Tuning a nanobody against a DUF4240 domain-containing protein

Target, a DUF4240 domain-containing protein from Thermomonosporaceae (possibly a single domain of it): MAWSVALACASAGEPTEVFRPGLVPDPDAAAAIARGLYPADTLTETGDTVLDFALWPYEDELFVGAFERALLLCDRRLFCLDDDARRIADTAAAALPGSRCGVLVLHTVIRGCWFRWYESGELRRDVFVTAEDGVVVDQGERLPAERPFWRAIDAGAPDVPLPFDPEEFGLALAEEHMFGRGIADRGKDGFLPLELPLRRFKHA

Starting nanobody: EVKLVESGGGLVQPGGSLRLSCAASGSKVNFKPMGWYRQTPGKQRDLVADIGFGGSTRYGDSVKGRFTISRDNTKNTVYLQMNSLKPEDTAVYYCYGRLGDDRDYWGQGTQVTVSS

A model of the two together, with the target as the first chain:
């Protein structure tokens, strides 16, 4: 178990056509999204980073990467799985018109995966699984990348709460539906999702 | 108890090389970023290099092209290969890492001295 992730990723178009070399960050759009998400907070812009350093923010950090046809948002508060986390997910999903948005939380300590899928700002899928508690949330229509994982459960599940690895489940969803490639896979075109630029904001 | 333990420091002549290692113990999960800072007496710690869990690297300007950071996530260990060492590289080198508990972890430091 390796990855800790608190990420919303939206694209207006096929992920493989959106996430490719030459993406130009728009820091003014990133700031507008950050301030819209936390209008009562004082947010200080504190520089730039890449996704690999942003995936698991501290509670006082927010990362936003805004592009013409894509949005990345990393916020530790997504992990709380409460009304505020849902608000953050809904806001990210609505921020890019006509987009599809995946929200992925991976937590290595509890070995859990929370995934939400939105189409044009409308929630279509909400799933939360953990190695210890099994299937905690299972709402909406299963996405194509989920189907191999559910076969063991649908066939009368073995003697464990979850017969698959939550991390593998979440990474498969991110690959198929969010980025069009593995988050750490550098393509022949030289593109690597982990190198996508994000703007850092700090709560006062 | 979670610990970061550095090794590989020492005395070397200008133009020489050293390899630092930092091993994490007492954690069931990998540090997310890991890296190296250095400090000379009376000054703040400066970033030398760090590396994300996925292998993305950042370097301080004074070491780019001379130092290389790498990590082995199976051993929860980070390495710093230091080539073309200069007297200005003389410092205490501290291993650094961040876990998902919002805490920064620091090693005890290892002395690197570059002198004739």
């Amino acid at each position: 178990m390796a990855w800790s992730v608190a990420l919303a990723c939206a694209s207006a178009g096929e992920p493989t056509e959106v996430f490719r070399p030459g993406l130009v960050p728009d820091p003014d759009a990133a700031a507008a999204i950050a301030r819209g998400l936390y209008p009562a907070d004082t947010l200080t812009e504190t520089g730039d980073t890449v996704l690999d350093f942003a995936l698991w923010p501290y509670e006082d950090e927010l990362f936003v990467g805004a592009f013409e046809r894509a949005l990345l948002l990393c916020d530790r508060r997504l992990f709380c799985l409460d009304d505020d986390a849902r608000r953050i997910a809904d806001t990210a999903a609505a921020a890019l018109p006509g987009s599809r948005c995946g929200v992925l939380v991976l937590h290595t300590v509890i070995r859990g995966c929370w995934f939400r899928w939105y189409e044009s700002g409308e929630l279509r899928r909400d799933v939360f699984v953990t190695a210890e508690d099994g299937v905690v949330v299972d709402q909406g229509e299963r996405l194509p990348a989920e189907r191999p994982f559910w076969r063991a459960i649908d066939a009368g599940a073995p003697d464990v709460p979850l017969p698959f690895d939550p991390e593998e489940f979440g990474l498969a969803l991110a690959e198929e539906h969010m980025f069009g490639r593995g988050i750490a896979d550098r393509g022949k075109d030289g593109f690597l999702p982990l190198e996508l630029p994000l703007r850092r904001f700090k709560h006062a | 108890e979670v610990k970061l333990v550095e090794s590989g420091g020492g005395l070397v002549q200008p133009g020489g090389s050293l390899r630092l290692s930092c091993a994490a113990s007492g954690s069931k999960v990998n540090f997310k970023p890991m890296g190296w800072y250095r400090q000379t007496p009376g000054k703040q710690r400066d970033l030398v290099a760090d590396i994300g869990f996925g292998g993305s690297t950042r370097y301080g300007d004074s070491v780019k092209g001379r130092f290389t950071i790498s990590r082995d996530n199976t051993k929860n260990t980070v390495y710093l290969q230091m080539n073309s060492l200069k007297p200005e590289d003389t410092a205490v080198y501290y291993c650094y890492g961040r876990l998902g508990d919002d805490r920064d972890y620091w090693g005890q430091g290892t002395q690197v001295t570059v002198s004739s």

The site on the target mixed aromatic residues (W3, F53, W56, Y58) with charged ones (D52, E59, E61, R76). The binder's CDR2 loop lay against target D52 and F53, CDR3 against target Y58 and its charged neighbours, and CDR1 near the target's N-terminus. Numbering is sequential along each chain and follows no antibody scheme.

All structures and binding outcomes here were computed, not measured. Each step mutated the best design so far, called the reference.

1. D50E/D104T changed binder D50, which rested against target F53, and binder D104, which hydrogen-bonded to target Y58. In this binder, the pair made little difference to predicted binding, and the reference stayed. E50 still met target F53, while T104 had no steady contact, so the lost bond was apparently either dispensable here or offset.

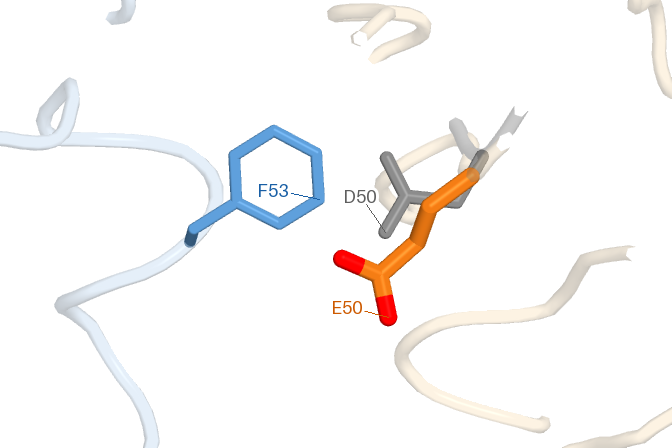
D50E beside target F53, with the old side chain gray, the new one orange and target residues blue. Only one of the repeated predictions is pictured each time, with dashes for its possible hydrogen bonds; some don't hold up in repeat predictions, and the text doesn't count them.

2. G52A/S56R/L99Y replaced binder S56, hydrogen-bonded to target D52, along with binder G52, which grazed target D52 and F53, and binder L99, which grazed target Y58. The variant's predicted engagement faded sharply, and it was dropped. It could not be placed reliably on the target. Every mutation added bulk, so crowding was plausible, but none could be singled out.

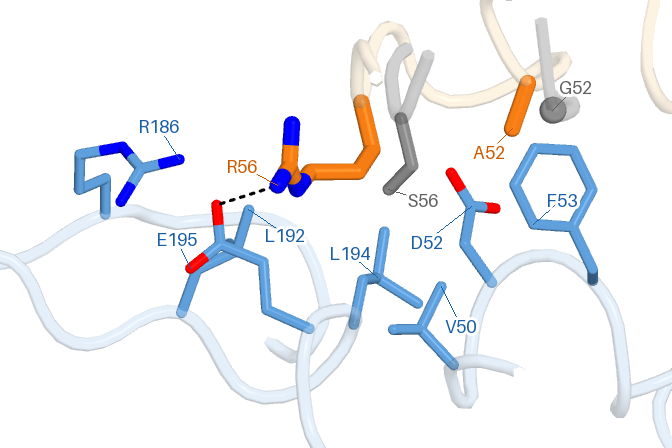
S56R and G52A with target D52, F53, L194 and E195.

3. K32P/F53L/S56V changed binder K32, which touched target A2 and S4; binder F53, which touched target A2, W3 and D52; and binder S56, a partner of target D52. This set outperformed the reference in the prediction and replaced it. P32 made no steady contact, and L53 lay against target M1 and W3. V56 kept the backbone bond to target D52 and also reached target F53, L194 and E195. Added nonpolar packing may have helped, though the mutations were not tested separately.

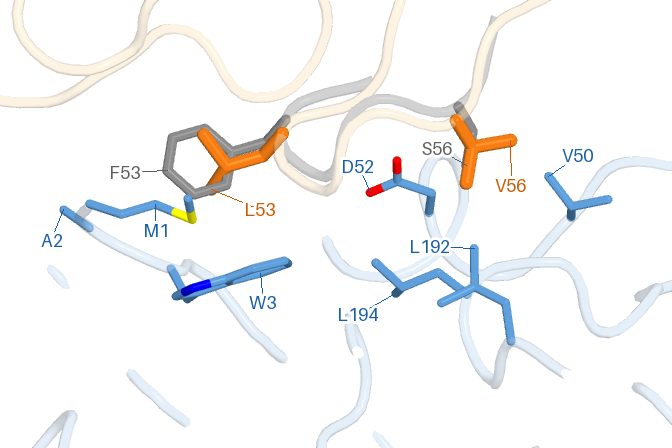
S56V and F53L with target M1, W3, D52 and L194.

4. V29L/P33F enlarged binder V29, which only brushed target T108, and binder P33, which sat against target F53. In this binder, modelled binding was about unchanged, and neither mutation was kept. L29 leaned on target T108, F33 stayed on target F53, and binder P32 reached target W56. The extra contact brought no evident gain.

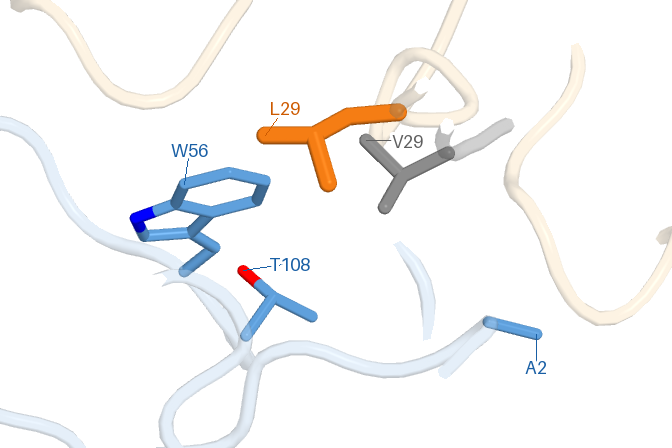
V29L with target A2, W56 and T108.

5. V29Y changed only the binder valine that skimmed target T108. The variant's predicted engagement intensified, and it became the reference. Y29 settled against target W56, although binder R98 lost its hydrogen bond to target Y58. The broad ring probably covered surface that valine could not reach.

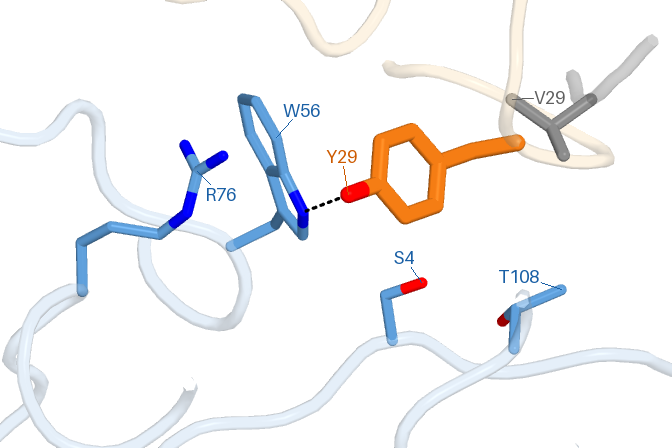
V29Y with target S4, W56, R76 and T108, the old binder laid onto the new pose.

6. D104F put an aromatic ring in place of the binder aspartate that hydrogen-bonded to target Y58. It fell far short of the reference in predicted binding and was discarded. F104 lay against target Y58, but binder L53 lost its bond to target D52, binder R98 its salt bridge to target E61, and binder D102 its bond to the backbone of target E59. The ring seemed to unsettle the wider interface.

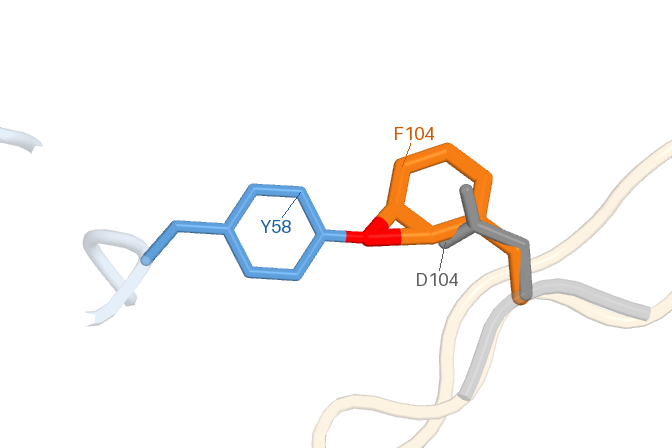
D104F with target Y58, the old binder laid onto the new pose.

7. D104I exchanged the same partner of target Y58 for a branched, nonpolar residue. In this binder, the mutation reduced predicted binding and was not kept. I104 scarcely reached target Y58, and binder D102 and R103 lost their bonds to target E59 and Y58, respectively. Aspartate may have helped hold this stretch of CDR3 in place.

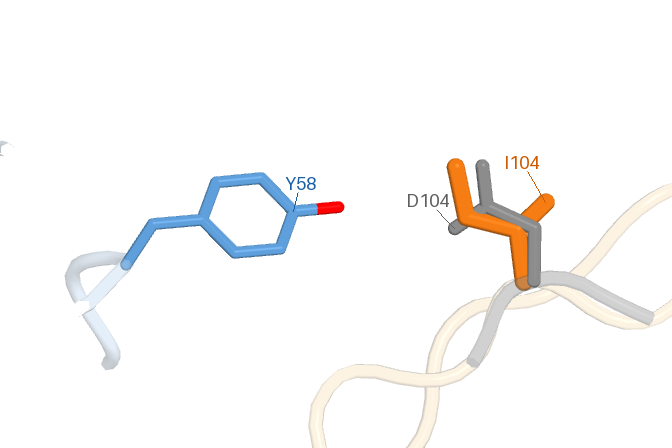
D104I with target Y58, the old binder laid onto the new pose.

8. P33V/R58L altered two binder residues that both rested on target F53. The variant's engagement was predicted to strengthen, making it the new reference. V33 and L58 met the same ring, so the contacts alone did not explain the gain. Aliphatic side chains suit a phenyl ring, and either shedding the arginine's charge or releasing the proline's backbone constraint could have contributed.

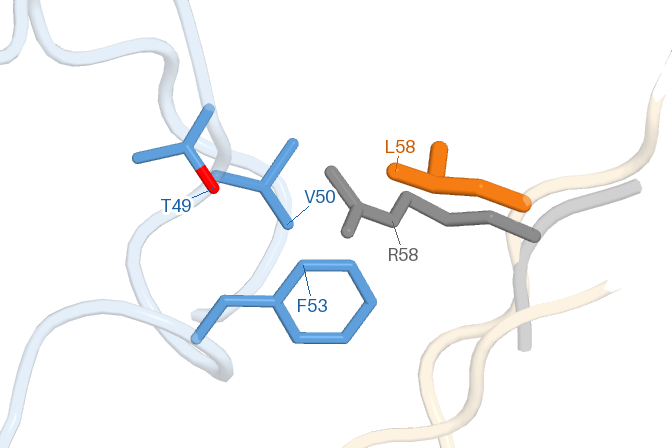
R58L with target T49, V50 and F53.

9. G54D added an acidic side chain to a binder glycine whose backbone bonded to target D52. It badly underperformed the reference in the prediction and was set aside. No reliable bound arrangement emerged. The turn may have needed glycine's small size or flexibility, and a carboxylate near target D52 could have added repulsion.

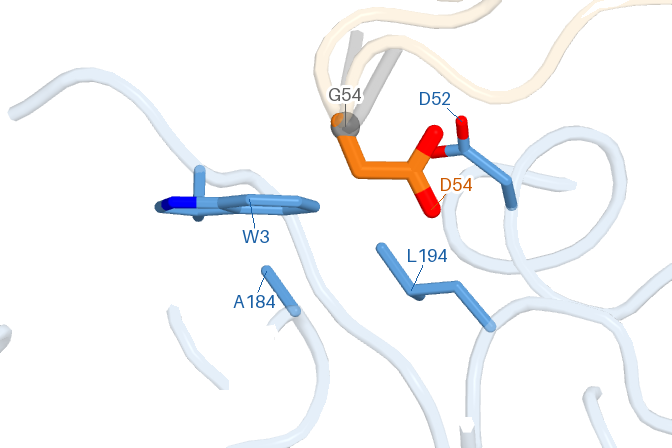
G54D with target W3, D52, A184 and L194, the variant laid onto the earlier design's pose.

10. P32M/D102Q/D104L replaced binder P32, which lay on target W56, and two CDR3 aspartates. Binder D102 had touched target Y58, bonded to the backbone of target E59 and paired with target R76, while binder D104 had bonded to target Y58. In this binder, the set greatly reduced predicted binding and was rejected. M32 shifted to target W3 and S4, Q102 met target Y58 and the backbone of target P57, and L104 only grazed target Y58. Binder V56 gained contact with target F53, but binder R103 lost its bond to target Y58. Losing the salt bridge and nearby hydrogen bonds was a likely cost.

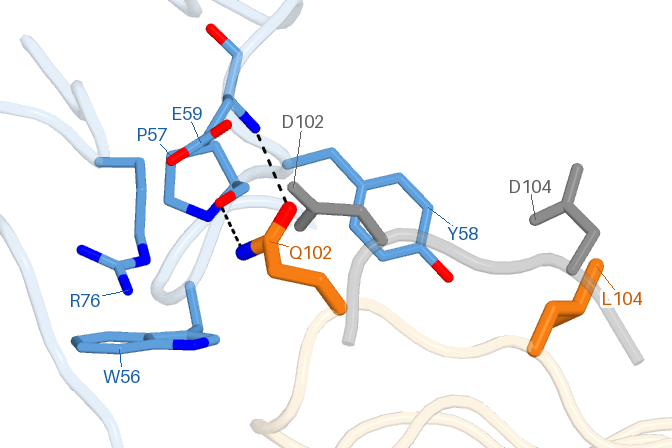
D102Q and D104L with target P57, Y58, E59 and R76.

11. N30P/L99A/D104I changed binder N30 and L99, in slight contact with target W56 and Y58 respectively, and again removed binder D104's bond to target Y58. The variant's predicted engagement held roughly steady, and the reference remained. P30 brushed target A2 and W56, the A99 backbone bonded to target Y58, and I104 rested on that ring. Since D104I alone had hurt an earlier reference, its companions or the changed background may have compensated.

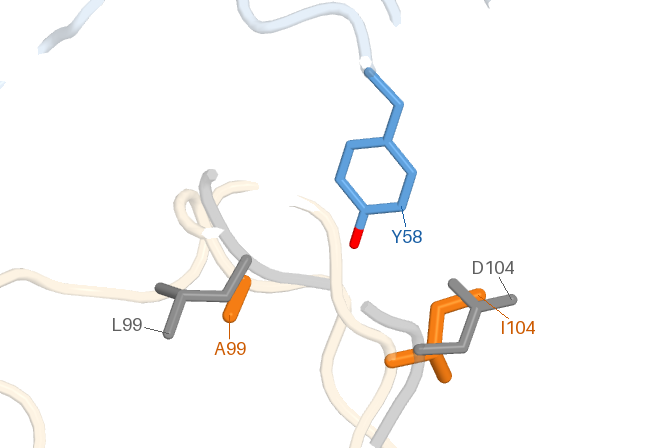
D104I and L99A with target Y58.

12. R98H replaced a binder arginine that bonded to the backbone of target W56, lay along target Y58 and formed a salt bridge with target E61, despite nearby target R200. It ranked far below the reference in modelled binding and was dropped. H98 touched and hydrogen-bonded to target Y58 alone. Shorter and mostly neutral, histidine probably could not supply arginine's reach or charge.

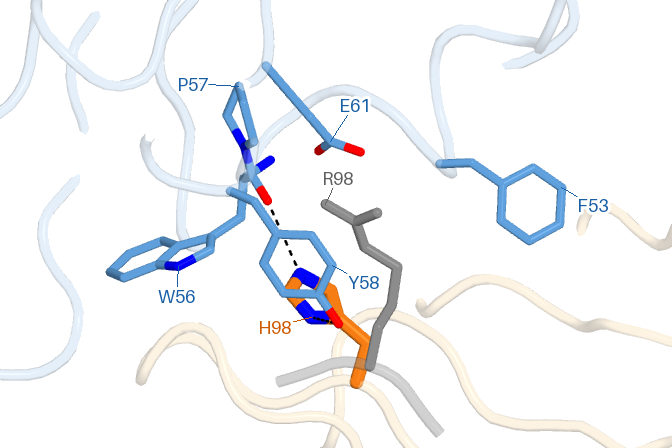
R98H with target W56, Y58 and E61.

13. V56I/D102P changed binder V56, nestled against target D52, L194 and E195, and binder D102, which engaged target Y58, E59 and R76. In this binder, the pair cut predicted binding steeply and was not carried forward. I56 retained valine's contacts and added target V50, whereas P102 had no lasting partner. That made D102P the likelier cause, though it was not isolated.

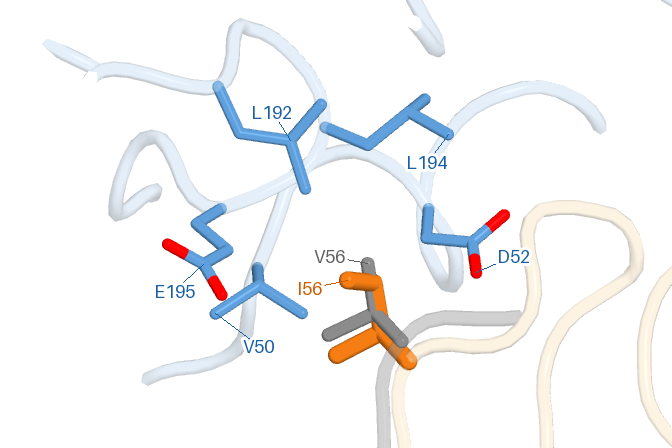
V56I with target V50, D52, L194 and E195.

14. R98F/D104W put aromatic rings at binder R98, the partner of target W56, Y58 and E61, and at binder D104, bonded to target Y58. The variant's computed engagement fell drastically, leaving the reference in place. No dependable pose was found. Lost polar bonds and added bulk could both have mattered.

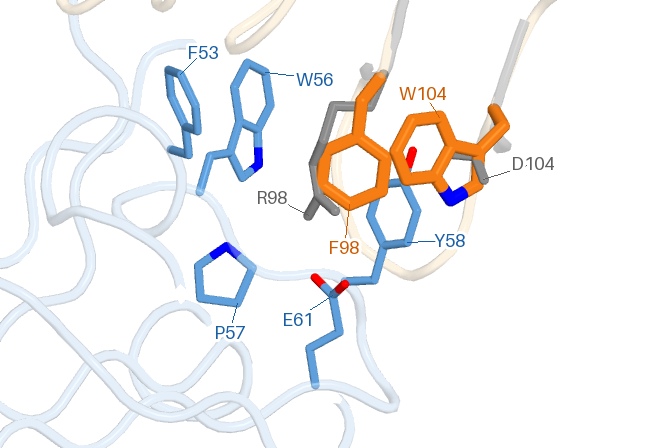
R98F and D104W with target W56, Y58 and E61, the variant laid onto the earlier design's pose.

15. D50Y/G54Y/G100E replaced binder D50, which touched target F53, and binder G54 and G100, whose backbones bonded to target D52 and R76 respectively. The set was predicted to trail the reference by a wide margin and was discarded. Y50 stayed on target F53, Y54 met target W3 and L194, and E100 reached target S4 and W56. The glycines' backbone bonds vanished, binder Y29 left target T108, and binder L53 left target W3. The larger side chains may have displaced the loops.

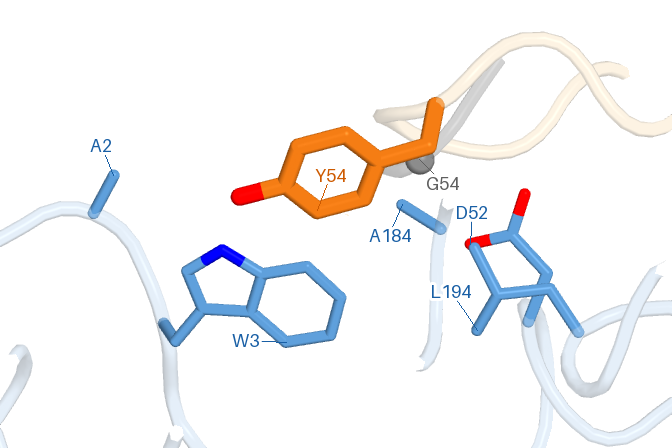
G54Y with target W3, D52 and L194.

16. R98N/G100L shortened the binder arginine that spanned target W56, Y58 and E61, and enlarged the binder glycine bonded to target R76. In this binder, the pair greatly weakened predicted binding and was not kept. N98 retained only packing against target Y58, and L100 lay on target W56. Binder D102 and R103 also lost their bonds to target E59 and Y58, suggesting that the polar contacts of CDR3 depended on one another.

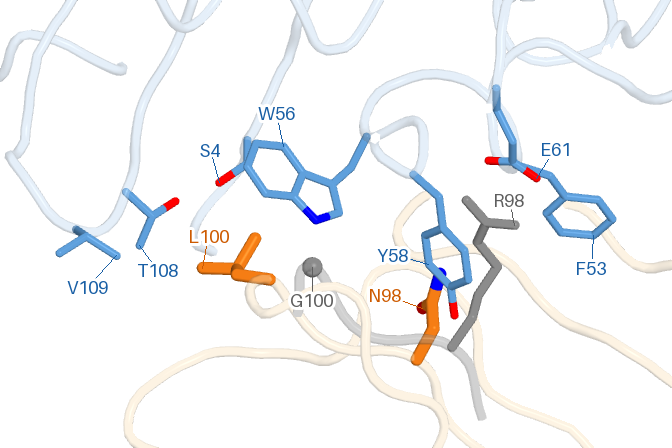
R98N and G100L with target W56, Y58 and E61.

The best design came from step 8 and carried V29Y/K32P/P33V/F53L/S56V/R58L. Its predicted binding was far better than that of the starting nanobody, and its interface was modelled with confidence.

Final nanobody: EVKLVESGGGLVQPGGSLRLSCAASGSKYNFPVMGWYRQTPGKQRDLVADIGLGGVTLYGDSVKGRFTISRDNTKNTVYLQMNSLKPEDTAVYYCYGRLGDDRDYWGQGTQVTVSS

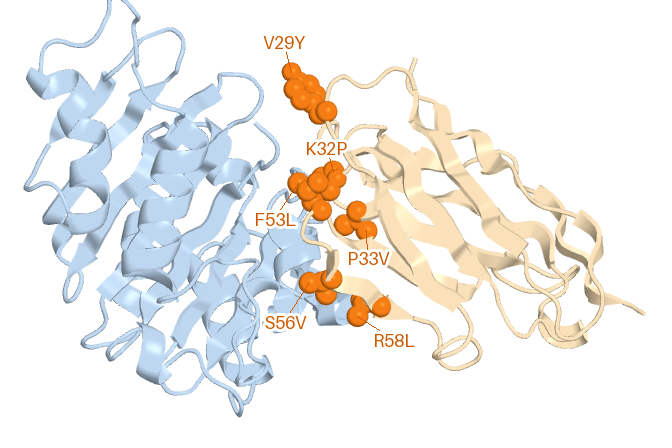
The whole final complex, with the target pale blue, the binder pale orange and side chains that differ from the start as orange spheres.

The predictions favored largely nonpolar side chains at several CDR1 and CDR2 positions. In the best design, binder Y29 lay on target T108 and V109, binder P32 on target W56, binder V33 and L58 on target F53, binder L53 on target W3, and binder V56 on target D52, L194 and E195. Only the tyrosine's benefit was isolated; the others arrived in groups.

In CDR3, the predictions favored keeping charge: arginine at binder position 98 for target E61 and, on less direct evidence, aspartate at binder position 102 for target R76. Aspartate was also the safest choice at binder position 104, facing target Y58, although some combinations tolerated its loss. Glycine was favored at binder position 54 and probably at 100, where the backbone itself bonded to the target. The changes to avoid were adding side chains at those glycines and trading the polar network of CDR3 for hydrophobic bulk.